# Tuning a nanobody against a DUF2922 protein

The target is a DUF2922 domain-containing protein from Lactobacillaceae: MKQLQMSFNNNEGKKTNLVLAEVKQDLDAETVKGAMQQLTDSQLFIKDGVSLYAEVLGAKYVERIVTEVFETPATA

The starting binder is a nanobody of 118 residues: QVQLQESGGGLVQAGGSLRLSCAASGSDFIILADGWYRQAPGKEREFVAAIASDGITNYADSVKGRFTISRDNAKNTVYLQMNSLKPEDTAVYYCAVIALYYPRSLYWGQGTQVTVSS

Predicted complex (target, then binder):
Amino acid sequence: MKQLQMSFNNNEGKKTNLVLAEVKQDLDAETVKGAMQQLTDSQLFIKDGVSLYAEVLGAKYVERIVTEVFETPATA
Amino acid sequence: QVQLQESGGGLVQAGGSLRLSCAASGSDFIILADGWYRQAPGKEREFVAAIASDGITNYADSVKGRFTISRDNAKNTVYLQMNSLKPEDTAVYYCAVIALYYPRSLYWGQGTQVTVSS
């Protein structure tokens, strides 16, 4: 199951991510962008004078694939 | 549609505590952020506290150290624990939710009255 990574600039030009691990896998751009823009417009998250979600950059589904090279068996 | 139900308001003496709840219900939505706002008579609505889905919180300076926002993801419910209440905390408290939902992402509750007597 892919995570949804929503990317913003903070108001100092640095990237901030908001990541959802449990999310629908088929959200469209209008739905995601609308919610991100609302978060940006709300100014709810200001930490030490920095607005964390000042500008919407984009969103993507991300998954991590781990291929085991080896694992030492646990002995009972 | 997302619907919000606030509860937990009431009358309390100064120095007392109240816990507000905001339960979100509806079909097929995921909450991105929750917030609490308040509005006293004759004043503009003001920000109180917010929590993002990843647990990052923010508080208005007037409530820092006294109020704590938290979230129960299993119940889609956000809580505002209000301690050391003062008469100036008297207001109607509103829950707001930003959800991954189309066409509207911002939802408001109907409000709950908190009255702090001296």

The site spans a target helix carrying T31, A35, Q38 and L39, strands carrying M6 and L18, and loops around V23 and F45. The nanobody's CDR3 lies along the helix, and CDR1 reaches between helix and strands. CDR2 and the framework residues Y37 and F47 meet the loop bearing the target's L44 and F45. Numbering runs sequentially along each chain, not by an antibody scheme.

Every structure and outcome here is computed, not measured. Each candidate is made from the best design so far, the incumbent, and compared with it.

## 1. What do L100->D and S105->V do together?

Both mutations are in CDR3, where L100 rests against the target's L27 and S105 against its A35. This candidate ranks far lower, and the starting design stays.

The model gives no reliable pose, so there are no new contacts to read. A charge in a hydrophobic spot could be costly, as could losing the serine hydroxyl, but the two effects cannot be separated.

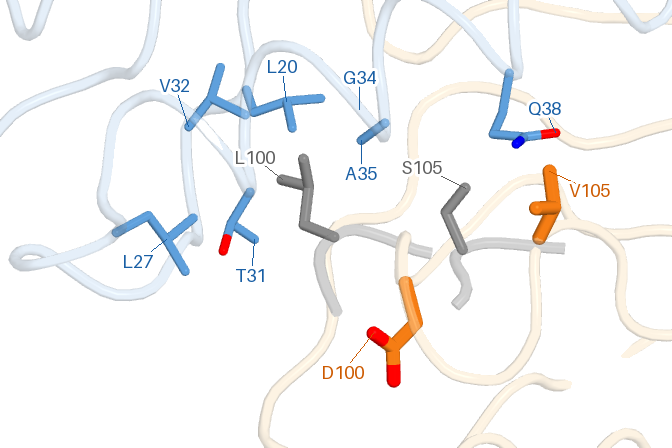
L100->D and S105->V near the target's L27, A35 and Q38, with old side chains in gray, new ones in orange and target residues in blue. Each close-up shows one of several predicted models, with close polar atoms joined by dashes; some don't hold up in repeat predictions, and the text doesn't count them.

## 2. How do A33->Y and A99->L fare?

A33 in CDR1 contacts the target's F45, while A99 in CDR3 only grazes its A35. Predicted binding is weaker, and neither mutation is kept.

Again the binder cannot be placed with confidence. Both side chains grow considerably, so crowding at one or both positions is a plausible cause.

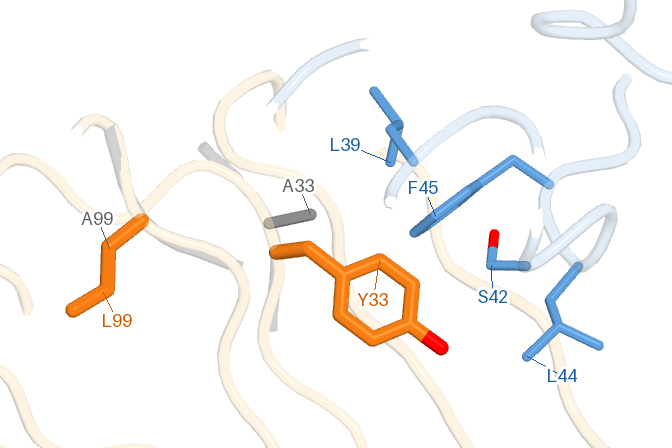
A33->Y and A99->L, with the target's L39, L44 and F45.

## 3. What happens with I30->W?

I30 in CDR1 leans on the target's V23. With tryptophan there, the candidate ranks higher and becomes the incumbent.

W30 covers both V23 and K24, and its broad ring probably suits the hydrocarbon stretch of the lysine. CDR3 adjusts too: S105 gains a hydrogen bond to the backbone of the target's A35, and L100 reaches that residue as I98 leaves it. The binder's D28 stops packing against K24.

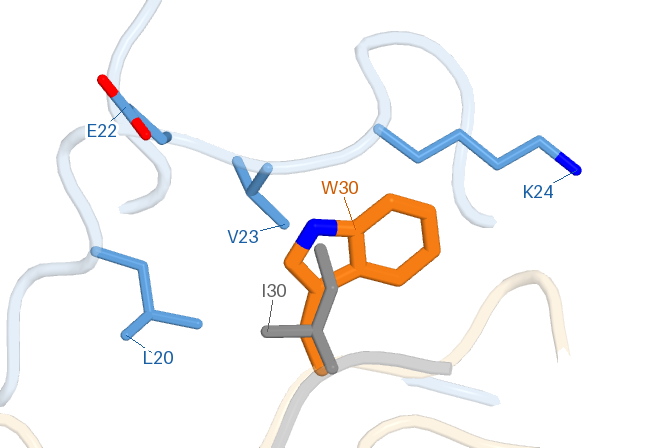
I30->W beside the target's V23 and K24.

## 4. Does L106->F make a difference?

L106 in CDR3 sits against Q38 on the target helix. Predicted affinity is essentially unchanged, so leucine stays.

F106 meets the same glutamine. Elsewhere, the binder's N58 gains a hydrogen bond to the backbone of the target's I46, while S105 loses its bond to A35 and its contact with Q38. These shifts may cancel out.

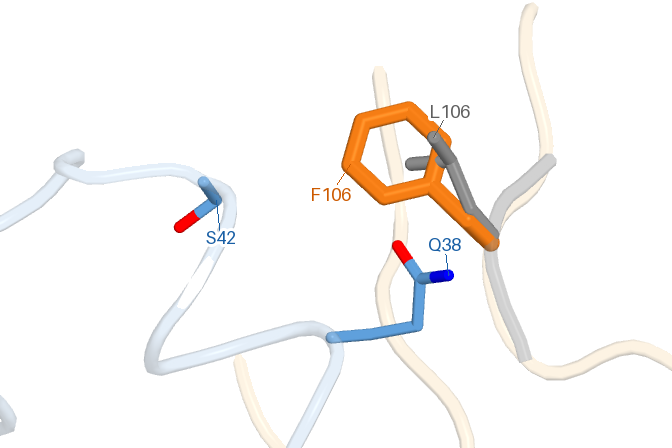
L106->F with the target's Q38 and S42.

## 5. What does D54->W do?

D54 in CDR2 touches the target's strand residue L18. The tryptophan candidate ranks lower and is set aside.

W54 keeps the L18 contact and adds packing and a hydrogen bond with the target's Y53. That looks favorable, so the contacts do not explain the result. A larger interface does not guarantee a higher rank.

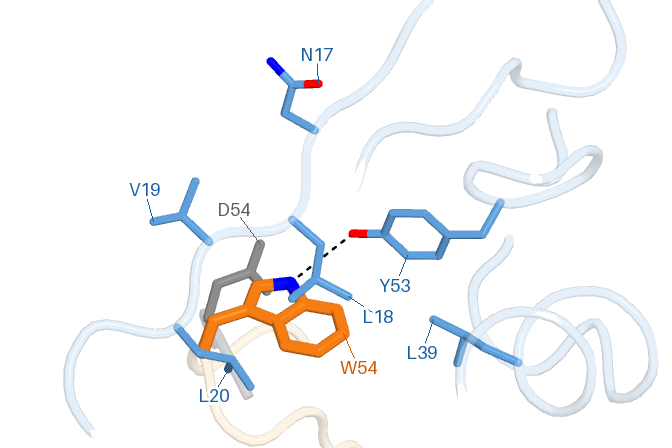
D54->W near the target's L18 and Y53.

## 6. How does L32->Q play out?

L32 in CDR1 nestles among the target's M6, L18, L20 and A35. Predicted affinity is lower, and the incumbent keeps its leucine.

Q32 occupies much the same space, exchanging L20 for L39, while the binder's L100 loses touch with the target's V32. The likely problem is chemical: an amide gives up its bonds to water on entering this hydrophobic pocket and finds little to replace them.

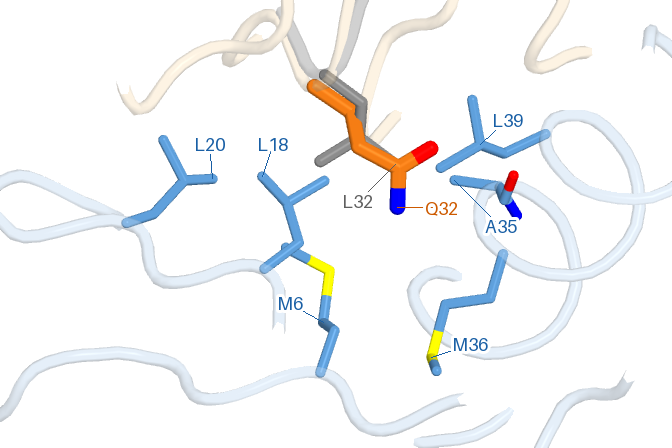
L32->Q among the target's M6, L18, L20, A35 and L39.

## 7. What comes of W30->E with L100->F?

The binder's W30 lies over the target's V23 and K24, and L100 contacts its L27, V32 and A35. The candidate ranks about level with the incumbent, which stays.

The binder's E30 still touches V23 and K24, and its D28 forms a salt bridge with K24. F100 extends further, adding the target's L4, M6 and L20, but several contacts elsewhere disappear, including the one between the binder's L32 and L20. Gains may offset losses, though neither mutation can be judged alone.

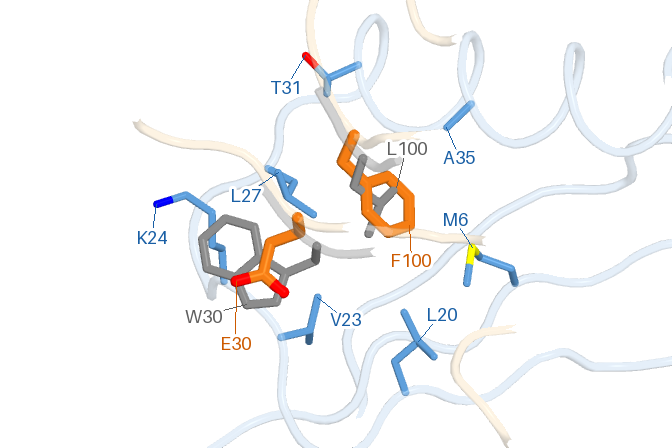
W30->E and L100->F, with the target's M6, L20, V23, K24 and L27.

## 8. Where do I56->T and T57->W lead?

In CDR2, I56 contacts the target's L52, and T57 has no consistent partner. Predicted binding is stronger, and both mutations pass into the new incumbent.

T56 now touches the target's F45. W57 lies against its K47 and also hydrogen-bonds to it through the binder's own backbone. Engaging this lysine plausibly secures the target loop, but the credit belongs to the pair.

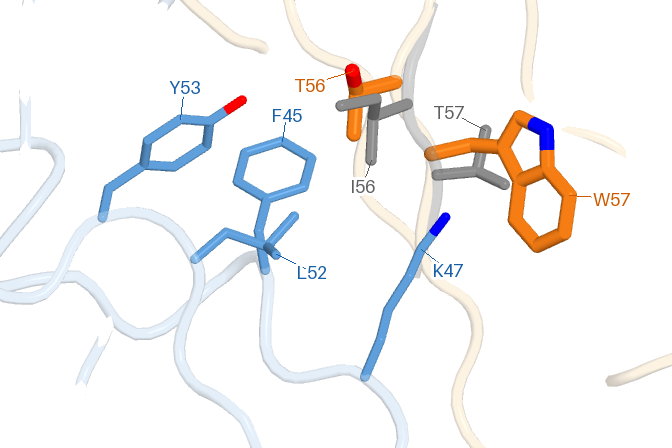
I56->T and T57->W beside the target's F45, K47 and L52.

## 9. What is the effect of L32->V and A52->G?

The binder's L32 now contacts the target's M6, L18, A35 and L39, and A52 in CDR2 rests on its F45. Predicted affinity hardly moves, and neither mutation is adopted.

The valine retains only M6, and G52 scarcely reaches F45. W57 also stops packing against K47, while L100 picks up the target's L4. The thinner contacts do not account for the tie. Set beside the glutamine result, it suggests that hydrophobic character matters more than size at binder position 32.

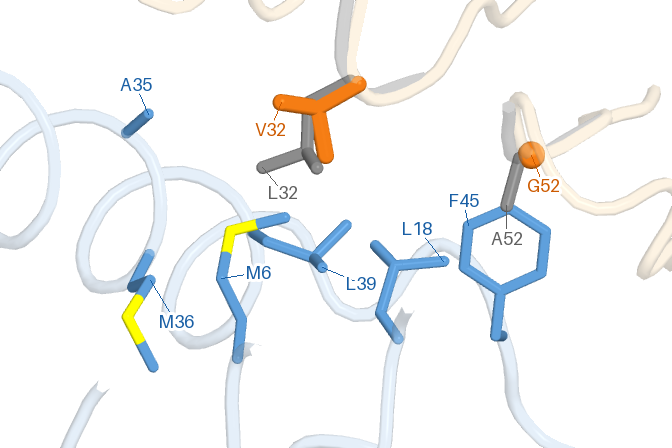
L32->V and A52->G, with the target's M6, L18, L39 and F45.

## 10. How do W30->I and Y101->G compare with the incumbent?

W30 covers the target's V23 and K24, whereas Y101 in CDR3 only brushes its T31. This pair ranks lower and is dropped.

I30 touches the target's E22 instead, and G101 makes only glancing contacts. The binder's I98 and L100 both lose A35, and Y102 loses a hydrogen bond to the target's E30. Undoing the earlier tryptophan mutation probably contributes, and glycine may also loosen CDR3.

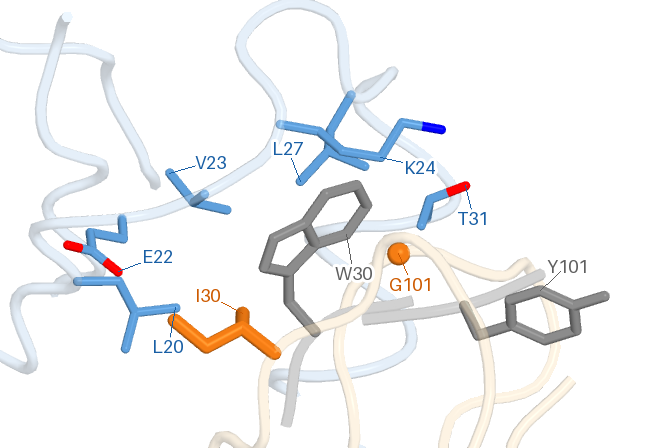
W30->I and Y101->G near the target's E22, V23, K24 and T31.

## 11. Does L100->I matter?

The binder's L100 sits against the target's L27, V32 and A35. Predicted affinity is higher with isoleucine, and this candidate takes over as the incumbent.

I100 keeps those partners and adds T31. The binder's W30 now reaches L27 and its L32 regains L20, although I98 leaves A35 and Y102 lets go of the target's E30. Leucine and isoleucine are isomers, so shape is the likely explanation: branching nearer the backbone seems to fit this face of the helix.

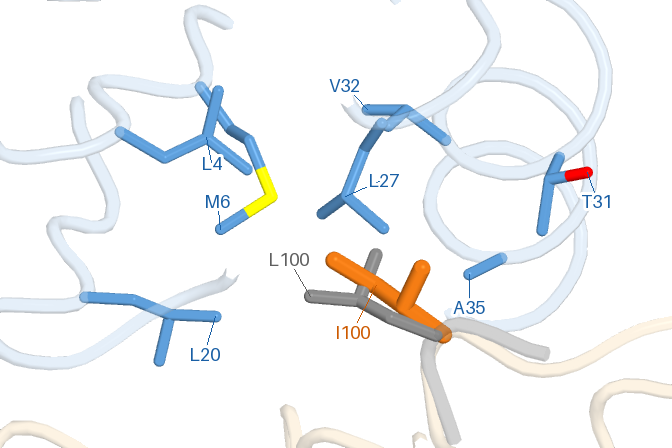
L100->I with the target's L27, T31, V32 and A35.

## 12. What follows from Y101->T and Y102->Q?

Both CDR3 tyrosines now make only marginal contact with the target's T31. The candidate ranks higher, so both mutations are carried forward.

T101 remains peripheral, but Q102 hydrogen-bonds to T31. A flexible amide may suit that threonine better than a loosely placed ring does. Removing the other tyrosine could also contribute, since neither mutation is tested alone.

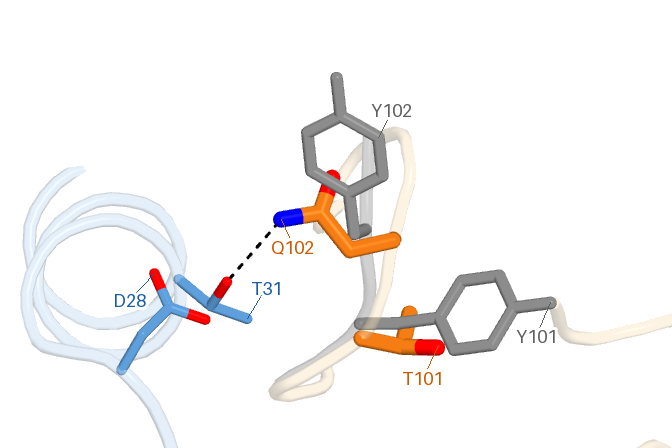
Y101->T and Y102->Q near the target's D28 and T31.

## 13. What does I51->F change?

I51 in CDR2 has only slight contact with the target's F45. Predicted binding is weaker with phenylalanine, and isoleucine stays.

F51 is just as marginal at the interface, so the contacts offer no explanation. This side chain commonly points into a nanobody's own core, where a ring might disturb the support for CDR2.

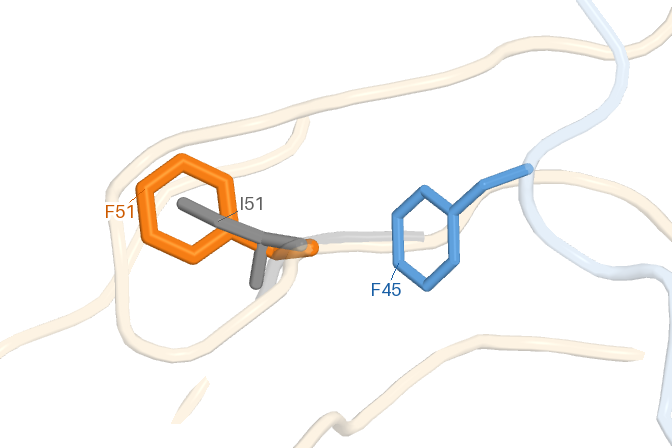
I51->F with the target's F45.

## 14. And what about L106->I?

The binder's L106 still rests on the target's Q38. The result is roughly a tie, leaving the incumbent in place.

I106 makes the same contact. With leucine, isoleucine and phenylalanine all performing similarly, this position appears to tolerate a range of hydrophobic shapes.

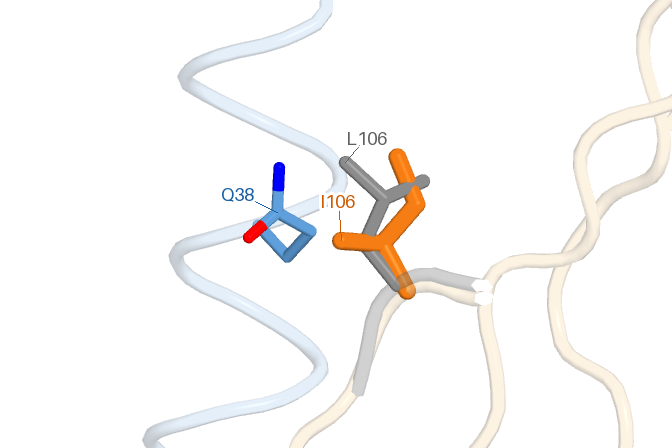
L106->I beside the target's Q38.

## 15. How does A33->V work with W57->T?

The binder's A33 touches the target's F45, while W57 packs against and hydrogen-bonds to its K47. Predicted affinity is lower, and both original residues stay.

V33 adds the target's L39, but T57 loses K47 and only skims F45. The neighboring N58 also loses its hydrogen bond to the backbone of I46. A looser hold on this target loop is a likely cause, though crowding by the valine cannot be excluded.

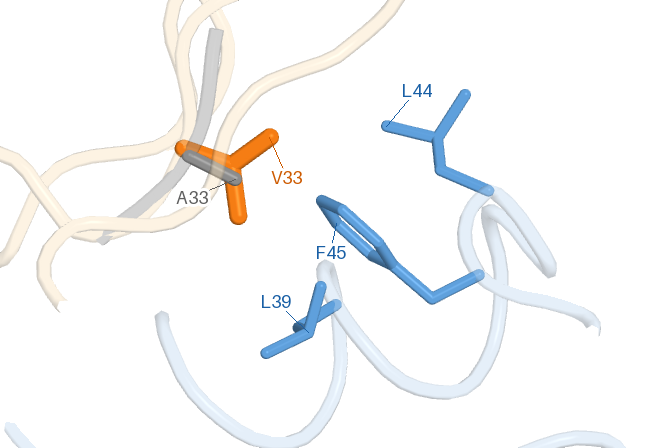
A33->V among the target's L39, L44 and F45.

## 16. What does S105->G do to the interface?

S105 in CDR3 hydrogen-bonds to the backbone of the target's A35 and nestles against A35 and Q38. The glycine candidate ranks lower and is not retained.

G105 is left with only a faint contact to Q38. Serine appears useful because it is small enough to sit close to the helix while offering a hydroxyl. Glycine removes that group and may make the loop more flexible.

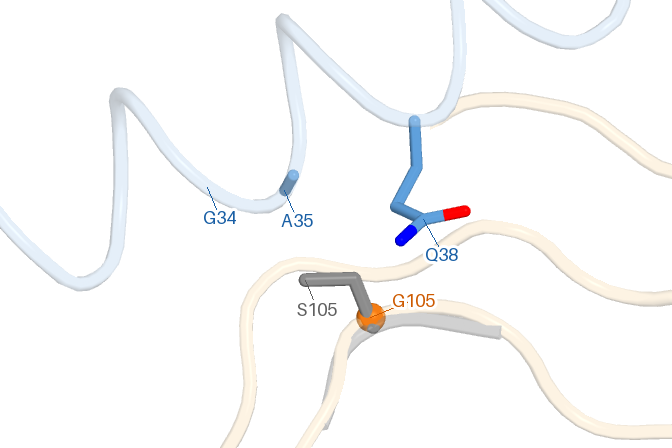
S105->G next to the target's G34, A35 and Q38.

## 17. How does N58->M turn out?

N58 in CDR2 hydrogen-bonds to the backbone of the target's L44 and I46 and contacts F45. With methionine, predicted binding is weaker, so asparagine remains.

M58 lies against F45, I46 and K47, but the hydrogen bonds are gone and W57 no longer packs against K47. Although this target loop has hydrophobic side chains, its exposed backbone seems to need a polar partner.

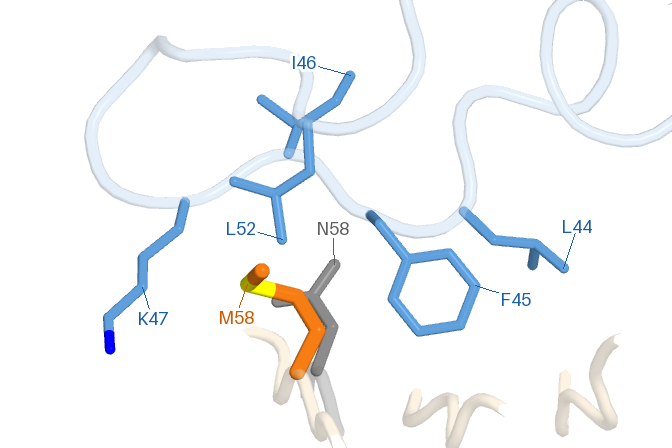
N58->M along the target's L44, F45, I46 and K47.

## 18. What happens when A50->S accompanies N58->M?

A50 in CDR2 touches the target's L44 and F45, and N58 bonds to the backbone of the same loop. The combination ranks lower than the incumbent, and neither mutation is kept.

S50 preserves the alanine's contacts and adds a hydrogen bond to the L44 backbone. M58 spreads as far as the target's L52, but W57 again loses its packing against K47. The serine's bond apparently cannot make up for the missing asparagine.

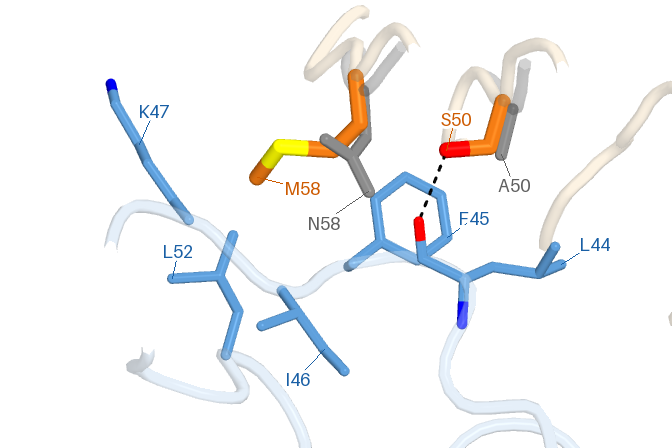
A50->S and N58->M, with the target's L44, F45, I46, K47 and L52.

## The best design and what the target wants

The best design is candidate 12: QVQLQESGGGLVQAGGSLRLSCAASGSDFWILADGWYRQAPGKEREFVAAIASDGTWNYADSVKGRFTISRDNAKNTVYLQMNSLKPEDTAVYYCAVIAITQPRSLYWGQGTQVTVSS

It carries I30->W, I56->T, T57->W, L100->I, Y101->T and Y102->Q. It ranks far higher than the starting nanobody, and its interface is predicted with confidence.

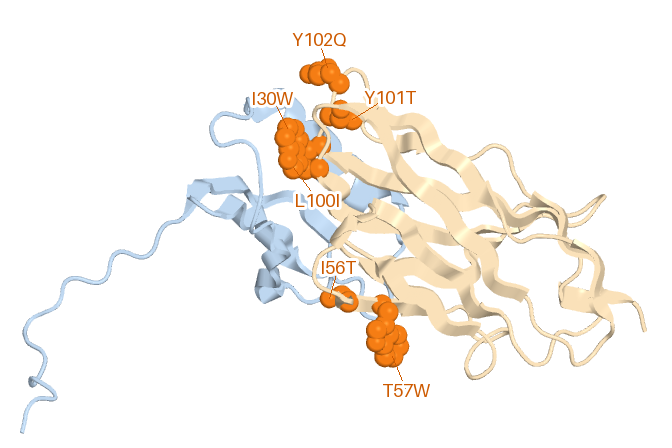
The final complex, with the target in pale blue, the binder in pale orange and side chains that differ from the start as orange spheres.

Between the target's helix and strands, the predictions favor hydrophobic side chains. Binder position 32 takes leucine against M6, L18, L20 and A35, and position 100 prefers isoleucine to leucine against L27, T31, V32 and A35. At position 30, tryptophan is favored over isoleucine for covering V23 and K24, although glutamate ties when paired with F100.

Along the helix, the predictions favor serine at binder position 105, bonded to the A35 backbone, and the T101 and Q102 pair, with the glutamine bonded to T31. The binder's I98 adds packing against Q38 and L39, and position 106 accepts several hydrophobic residues.

The target's loop from L44 to K47 calls for both kinds of chemistry. The favored arrangement surrounds L44 and F45 with the binder's Y37, F47 and alanines at 33, 50 and 52. Asparagine at 58 bonds to the loop's backbone, and the T56 and W57 pair engages F45 and K47.

The predictions argue against glutamine at binder position 32, glycine at 105, methionine at 58, phenylalanine at 51 and tryptophan at 54. They also disfavor D100 with V105, and Y33 with L99, though only as pairs. Overall, they favor well-fitted hydrophobic packing that preserves the hydrogen bonds to the target's backbone.